# Shaping a minibinder against a cold-shock domain

The binder covers a patch of β-strands and adjoining loops on a CSD domain-containing protein from Vibrionaceae. Isoleucine, leucine and threonine side chains lie along these strands, with charged residues nearby.

Target sequence: MISHTGIIRSYNPTNRTGLITCDLGGDIRFFGANIASQGQPVSGSLVEFDMDDSSNSLQAVKIRFV

Starting design, a helical minibinder of 94 residues: MSRAEFYRRAAEVYKHYKKFFSRKQRILIVDLLKLMKKLGYEKALKEFIKEALNAESKEEANDVNFKGFEIVRKEAPRAFREFLKEFAEKLKSQ

A model of the two together, with the target as the first chain:
């Protein structure tokens, strides 16, 4: 799976969802459960991630802080 | 703007952003400014700097930052992809 790079746009800690800005024409959604457990998502943080479309919606998974 | 003026203004943004962002995040923004200058986006560059220096909260500064990211992503998506990859590699080598 091809690794992508992006910048965390936002994260809502109440419902644990967020958005990553990357080069794919729009922001990509992520869930907190898909963070590789190495810190908290903060707006402006650089991340690497994999794309997952297996659930009929595109999302970022295996999110890794850089 | 001239090269000397650019570096002076970029340094002002870097200093102003110390109260909002970590060192890594501030360097990311300076690199964005350098990219805008390289691409010849002079109007967008001047507006970014003006808005960044006038930002008085982290939220306001973040809005400015992501406006800048969006301009480059929409206008030069290949350059934006390379910018992100190059910055990530820079961080990994430190």
């Amino acid at each position: 799976m091809i690794s992508h790079t992006g910048i965390i746009r936002s994260y809502n800690p109440t419902n644990r969802t967020g958005l990553i800005t990357c080069d794919l024409g729009g922001d990509i959604r992520f869930f907190g459960a898909n963070i590789a457990s190495q810190g908290q998502p903060v707006s402006g943080s650089l991340v690497e991630f994999d794309m997952d479309d297996s659930s009929n919606s595109l999302q970022a998974v295996k999110i890794r802080f850089v | 703007m001239s090269r000397a003026e650019f570096y002076r203004r970029a340094a002002e943004v870097y200093k102003h952003y110390k109260k909002f962002f970590s060192r890594k995040q501030r360097i990311l923004i300076v690199d964005l400014l350098k990219l805008m200058k390289k691409l010849g986006y002079e109007k967008a560059l001047k507006e970014f700097i003006k808005e960044a220096l006038n930002a008085e909260s982290k939220e306001e500064a973040n809005d400015v930052n992501f406006k800048g990211f969006e301009i480059v992503r929409k206008e030069a998506p290949r350059a934006f992809r390379e910018f992100l990859k190059e910055f990530a590699e820079k961080l990994k080598s430190q």

All structures and effects on binding described here were computed, and none has been tested by experiment. Each round made one swap in the current lead, the best design so far, and only improvements were carried forward.

## The strand face and its neighboring loops

Round 1 tried F87→Y, and the variant was predicted to perform worse than the current lead. In helix 5, F87 had rested against target L46. Tyrosine adds only a hydroxyl, yet no reliable binding arrangement emerged, perhaps because a polar tip suited that greasy spot poorly.

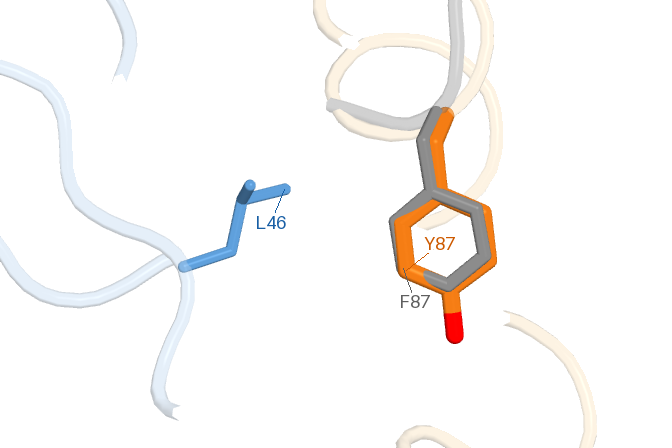
F87→Y beside target L46, with the old side chain gray, the new one orange and target residues blue. Dashes in these pictures mark polar contacts in a single prediction; some don't hold up in repeat predictions, and the text doesn't count them.

Modeled binding moved sharply downward after F66→Q in round 2. From helix 4, the phenylalanine had spread across target I7, I8, R9 and T21. The variant could not be placed with confidence, suggesting that a flexible amide was no substitute for that broad nonpolar cover.

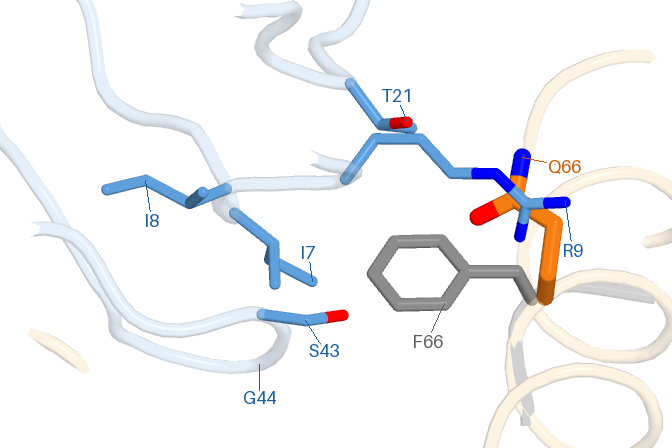
F66→Q laid onto the earlier pose, near target I7, I8, R9 and T21.

Carrying F66→W in round 3, the binder was expected to interact more weakly than the current lead. Its placement was again uncertain, although the penalty was smaller than with glutamine. Tryptophan may have kept some benefit of an aromatic ring while fitting the space less well.

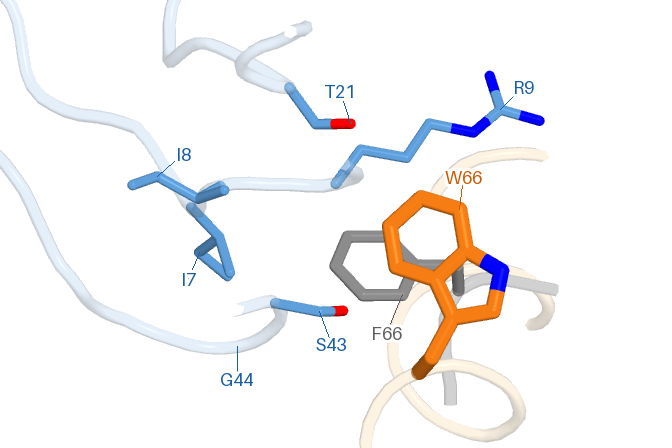
F66→W near target I7, I8, R9 and T21.

In round 4, the R81→F variant was predicted to perform on par with the current lead. Arginine had formed a salt bridge with target D23, whereas phenylalanine lay against target T21, G25 and G26. The binder shifted, losing its hydrogen bonds to target S43 and the contact between its F66 and target I7, but gaining hydrogen bonds to the target backbone at G44, L46 and V66. Gains and losses apparently balanced, and R81 stayed.

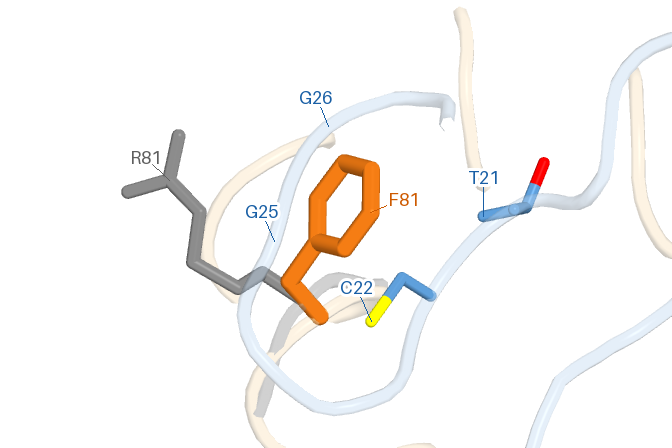
R81→F near target T21, G25 and G26, with the old binder laid onto the new pose.

After F69→W in round 5, computed binding fell steeply. F69 had pressed on target I7 one helical turn from binder F66. The variant had no dependable pose, possibly because the larger ring crowded this shared patch.

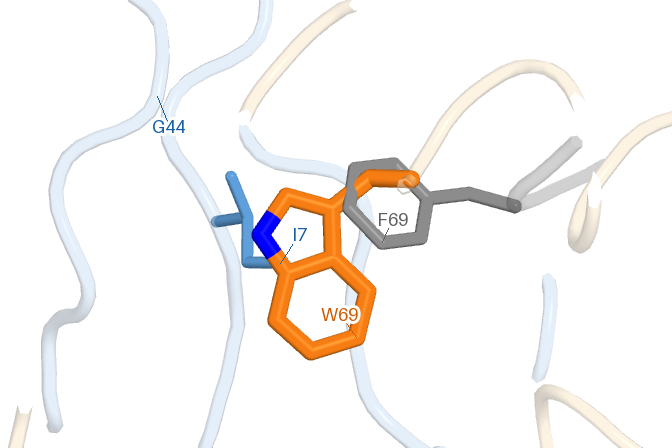
F69→W beside target I7 and G44.

With F66→I in round 6, the predicted interaction was far weaker than the current lead's. Isoleucine is hydrophobic, but no convincing complex formed in the model. Taken with glutamine and tryptophan, this suggested that the site depended on the size and flat shape of phenylalanine.

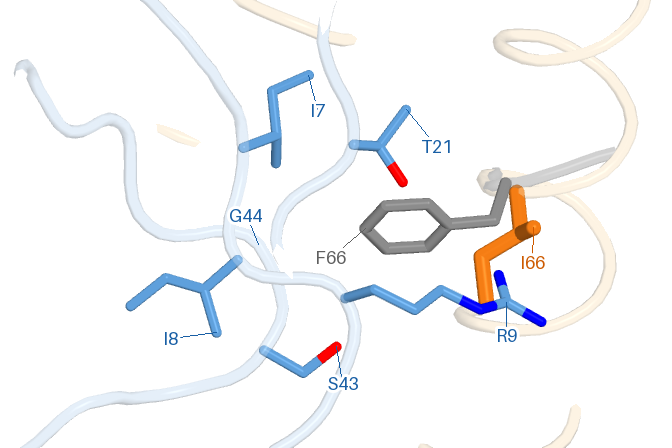
F66→I overlaid on the earlier pose, near target I7, I8, R9 and T21.

Round 7's F69→D variant performed far worse in the model. A short, charged side chain replaced the ring covering target I7, and the binder's position became uncertain. Burying a carboxylate against hydrocarbon is costly, so position 69 probably needed nonpolar character as well as a suitable size.

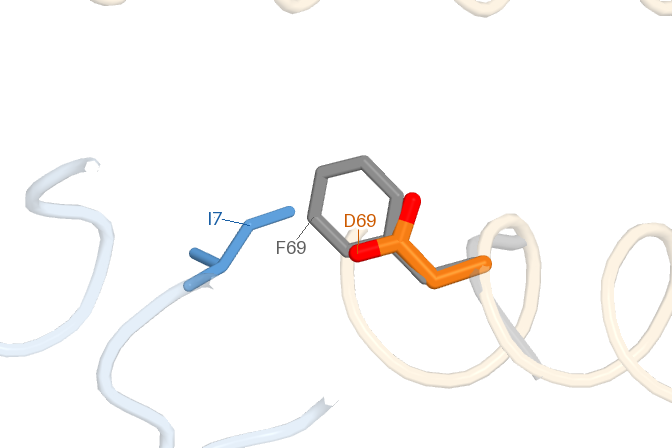
F69→D overlaid on the earlier pose, beside target I7.

Predicted binding dropped a long way after F80→L in round 8. F80 had reached from helix 5 to target T21, and the variant lacked a trustworthy pose. The smaller leucine may have been unable to fill the same space.

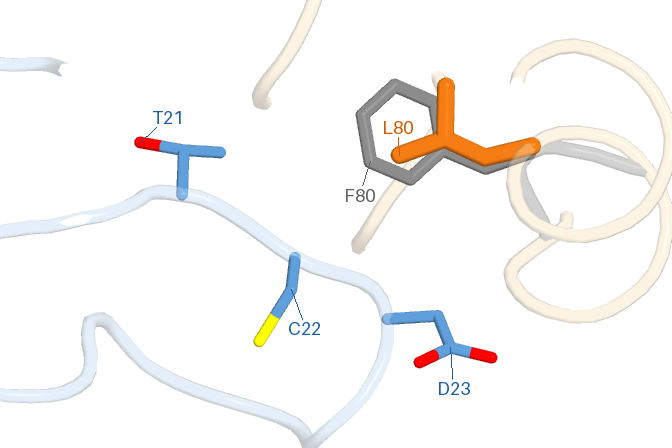
F80→L laid onto the earlier pose, near target T21, C22 and D23.

Carrying R73→F in round 9, the binder formed a much weaker modeled interaction. Arginine had lain along target G26, hydrogen-bonded to its backbone and paired with target D27. Phenylalanine can supply neither the hydrogen bond nor the charge, a likely reason that no clear pose emerged.

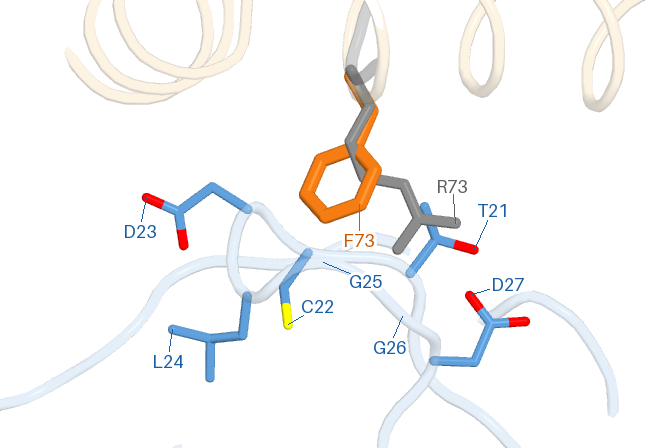
R73→F laid onto the earlier pose, alongside target T21 through D27.

In round 10, the L28→H variant was predicted to fare far worse than the current lead, still the starting design. L28, in helix 2, had only grazed target I7 and G44, and the variant could not be placed reliably. Such light contact did not explain so large a loss, though a polar ring might have disturbed nearby packing.

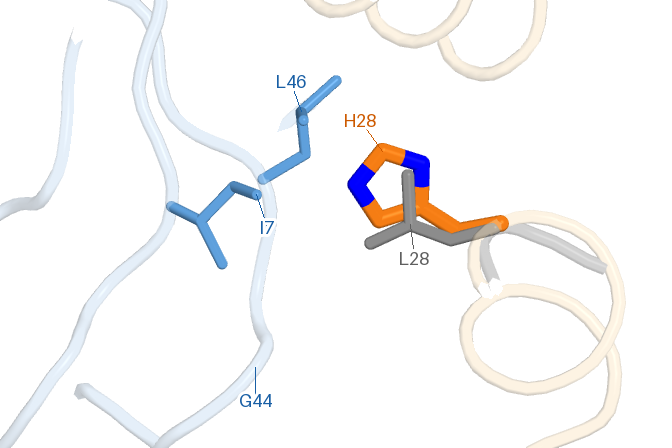
L28→H overlaid on the earlier pose, near target I7, G44 and L46.

## Helix 4 and target R9

Modeled binding moved upward after E70→D in round 11. Glutamate had sat near the like-charged target D27, while aspartate, one methylene shorter, formed a salt bridge with target R9. Elsewhere, binder K24 gained a hydrogen bond to the backbone of target V66. There were apparent costs too: binder R73 came near the like-charged target R9, R81 lost its bridge to target D23, and L91 eased off target L46. This variant became the current lead.

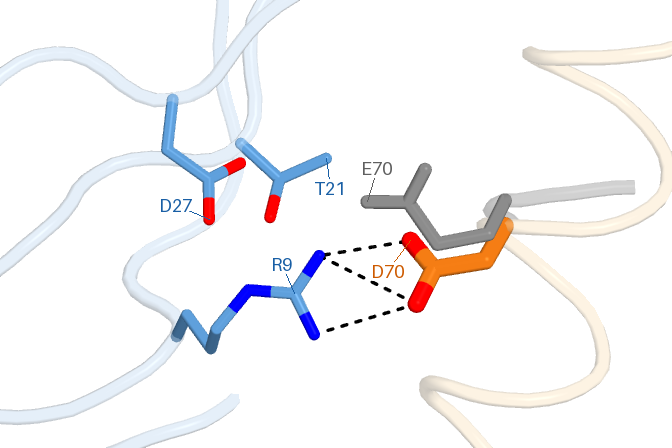
E70→D among target R9, T21 and D27.

With D70→Q in round 12, the interaction was expected to be weaker than the new lead's. Neutral glutamine only brushed target R9 and D27. The salt bridge and binder K24's hydrogen bond disappeared, although some packing returned elsewhere. Together, the residues tried here suggested that both negative charge and short reach mattered, and D70 stayed.

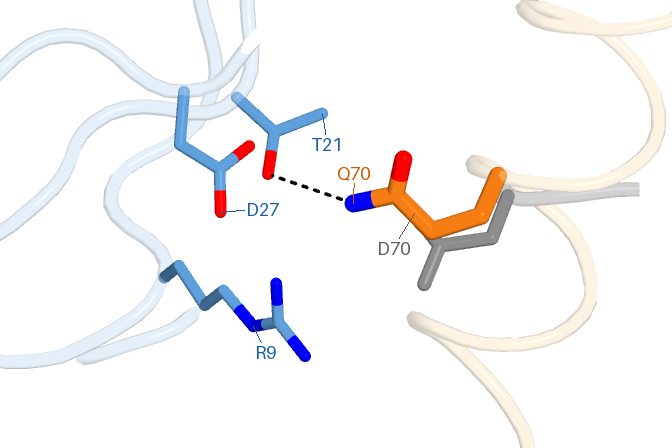
D70→Q among target R9, T21 and D27.

Round 13's N62→H variant was predicted to outperform the current lead. Histidine kept the hydrogen bond that asparagine had made with target S43 and added one to the backbone of target R9, while binder F66 settled against target T21. The ring's two nitrogens plausibly let it span both polar partners. H62 was carried forward with D70.

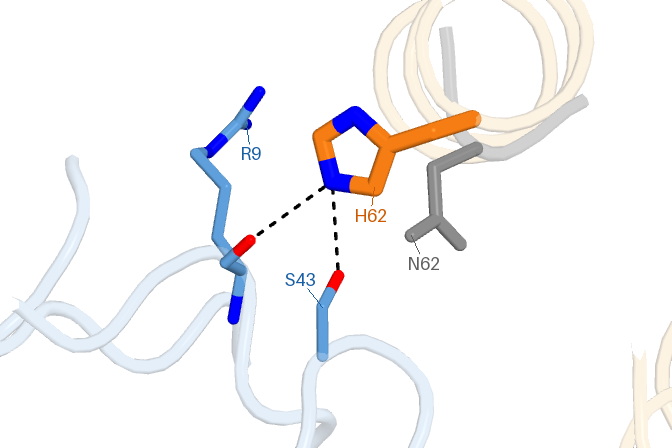
N62→H with target R9 and S43.

## The edge near target L46 and V66, and the scaffold behind

Computed binding rose sharply after F87→M in round 14. Methionine only skimmed target L46, where phenylalanine had made fuller contact, so direct packing did not explain the gain. However, binder Q25 now lay against target G44 and binder L28 against target I7, while L91 loosened from target V66. A flexible chain in place of a rigid ring, whether phenylalanine or tyrosine, may have let helix 2 settle closer. M87 joined the current lead.

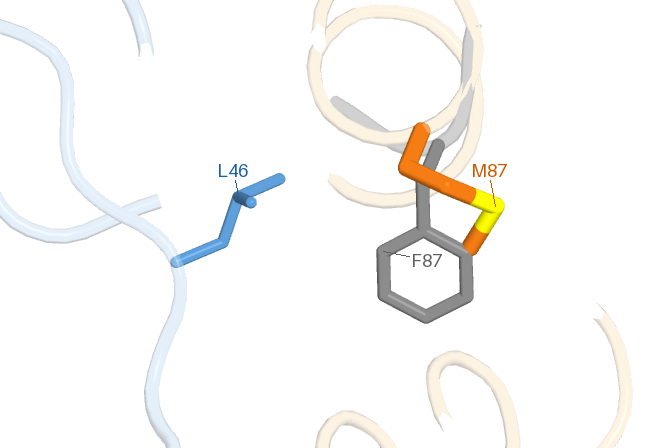
F87→M beside target L46.

Carrying F6→L in round 15, the binder matched the current lead in predicted strength. Neither side chain at this helix 1 position touched the target consistently. Binder R73 lost its hydrogen bond to the backbone of target G26 without evident cost, and F6 was retained.

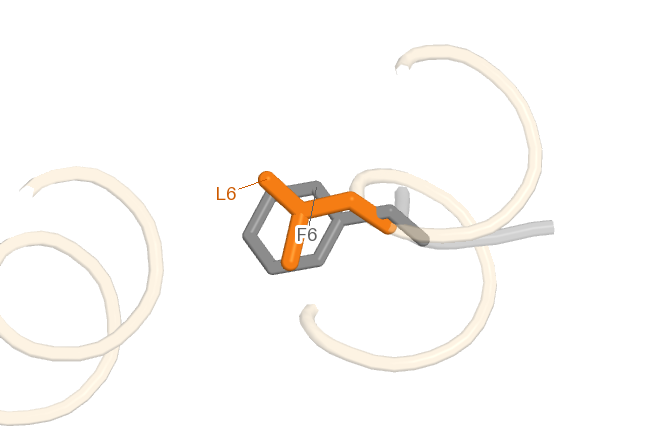
F6→L, with no target residue close enough to draw.

In round 16, the L91→K variant performed far worse in the model. Leucine had made only glancing contact with target L46 and V66. Lysine lay against target V66 and hydrogen-bonded to its backbone, while binder K24 lost its own bond there. The new lysine may simply have displaced K24 while bringing a charge into nonpolar surroundings.

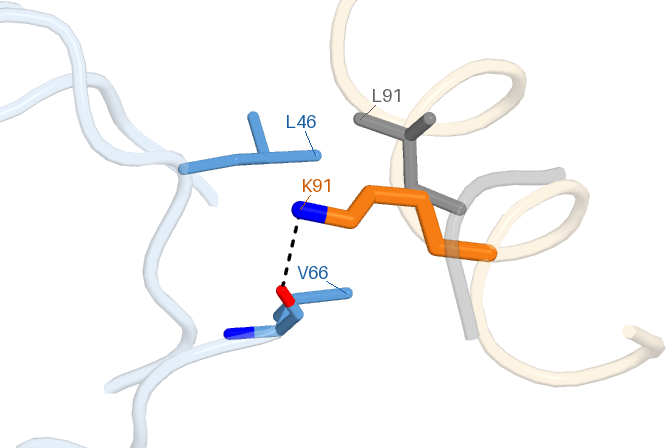
L91→K near target L46 and V66.

Predicted binding moved far downward after L91→G in round 17. Glycine scarcely reached target V66, binder K24 again lost its hydrogen bond, and binder Q25 drew away from target G44. Glycine also tends to destabilize helices. Both swaps at this position suggested that leucine helped support helix 2 against the target.

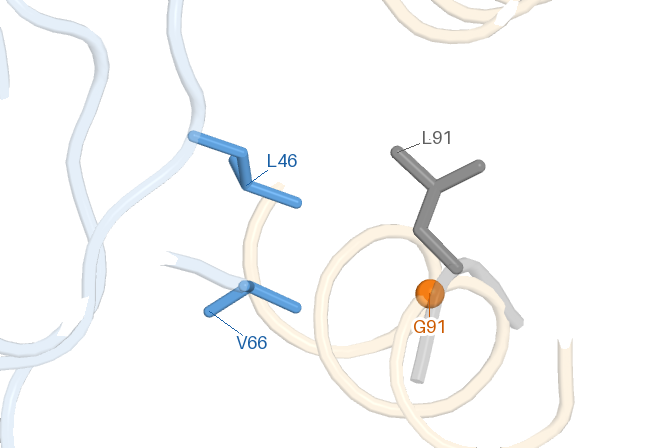
L91→G near target L46 and V66.

## The whole interface

The best design of the series combined E70→D, N62→H and F87→M. It was predicted to bind far better than the start, with a confidently modeled interface.

Its sequence: MSRAEFYRRAAEVYKHYKKFFSRKQRILIVDLLKLMKKLGYEKALKEFIKEALNAESKEEAHDVNFKGFDIVRKEAPRAFREFLKEMAEKLKSQ

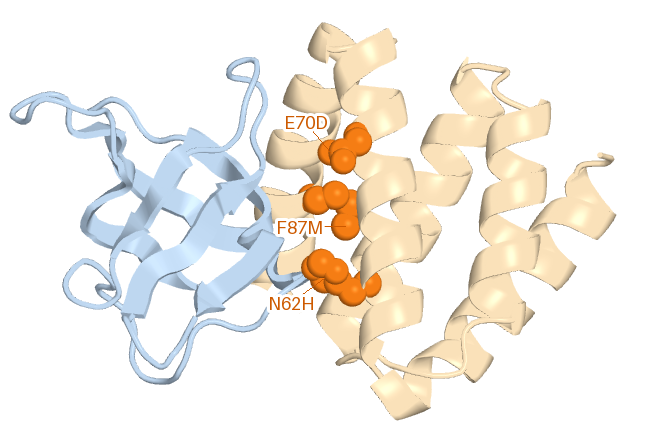
The whole final complex, with the target pale blue, the binder pale orange and the side chains changed by E70→D, N62→H and F87→M as orange spheres.

The predictions favored a closely fitted nonpolar center over target I7 and T21, made of binder phenylalanines at 66, 69 and 80 and leucine at 28. Binder L84 also lay there but was never varied.

Around that center, they favored polar side chains with suitable reach: histidine at 62 for target S43 and the backbone of target R9, aspartate at 70 for that arginine's charge, and arginine at 73 for target G26 and D27. At the edge, they preferred flexible methionine at 87 and leucine at 91, although both touched the target only lightly. Binder positions 6 and 81 each tolerated the one swap tried.

By these predictions, a binder should avoid resizing the central rings, putting polar groups into the nonpolar patch, removing the charge at 70 or 73, and replacing the leucine at 91 with lysine or glycine.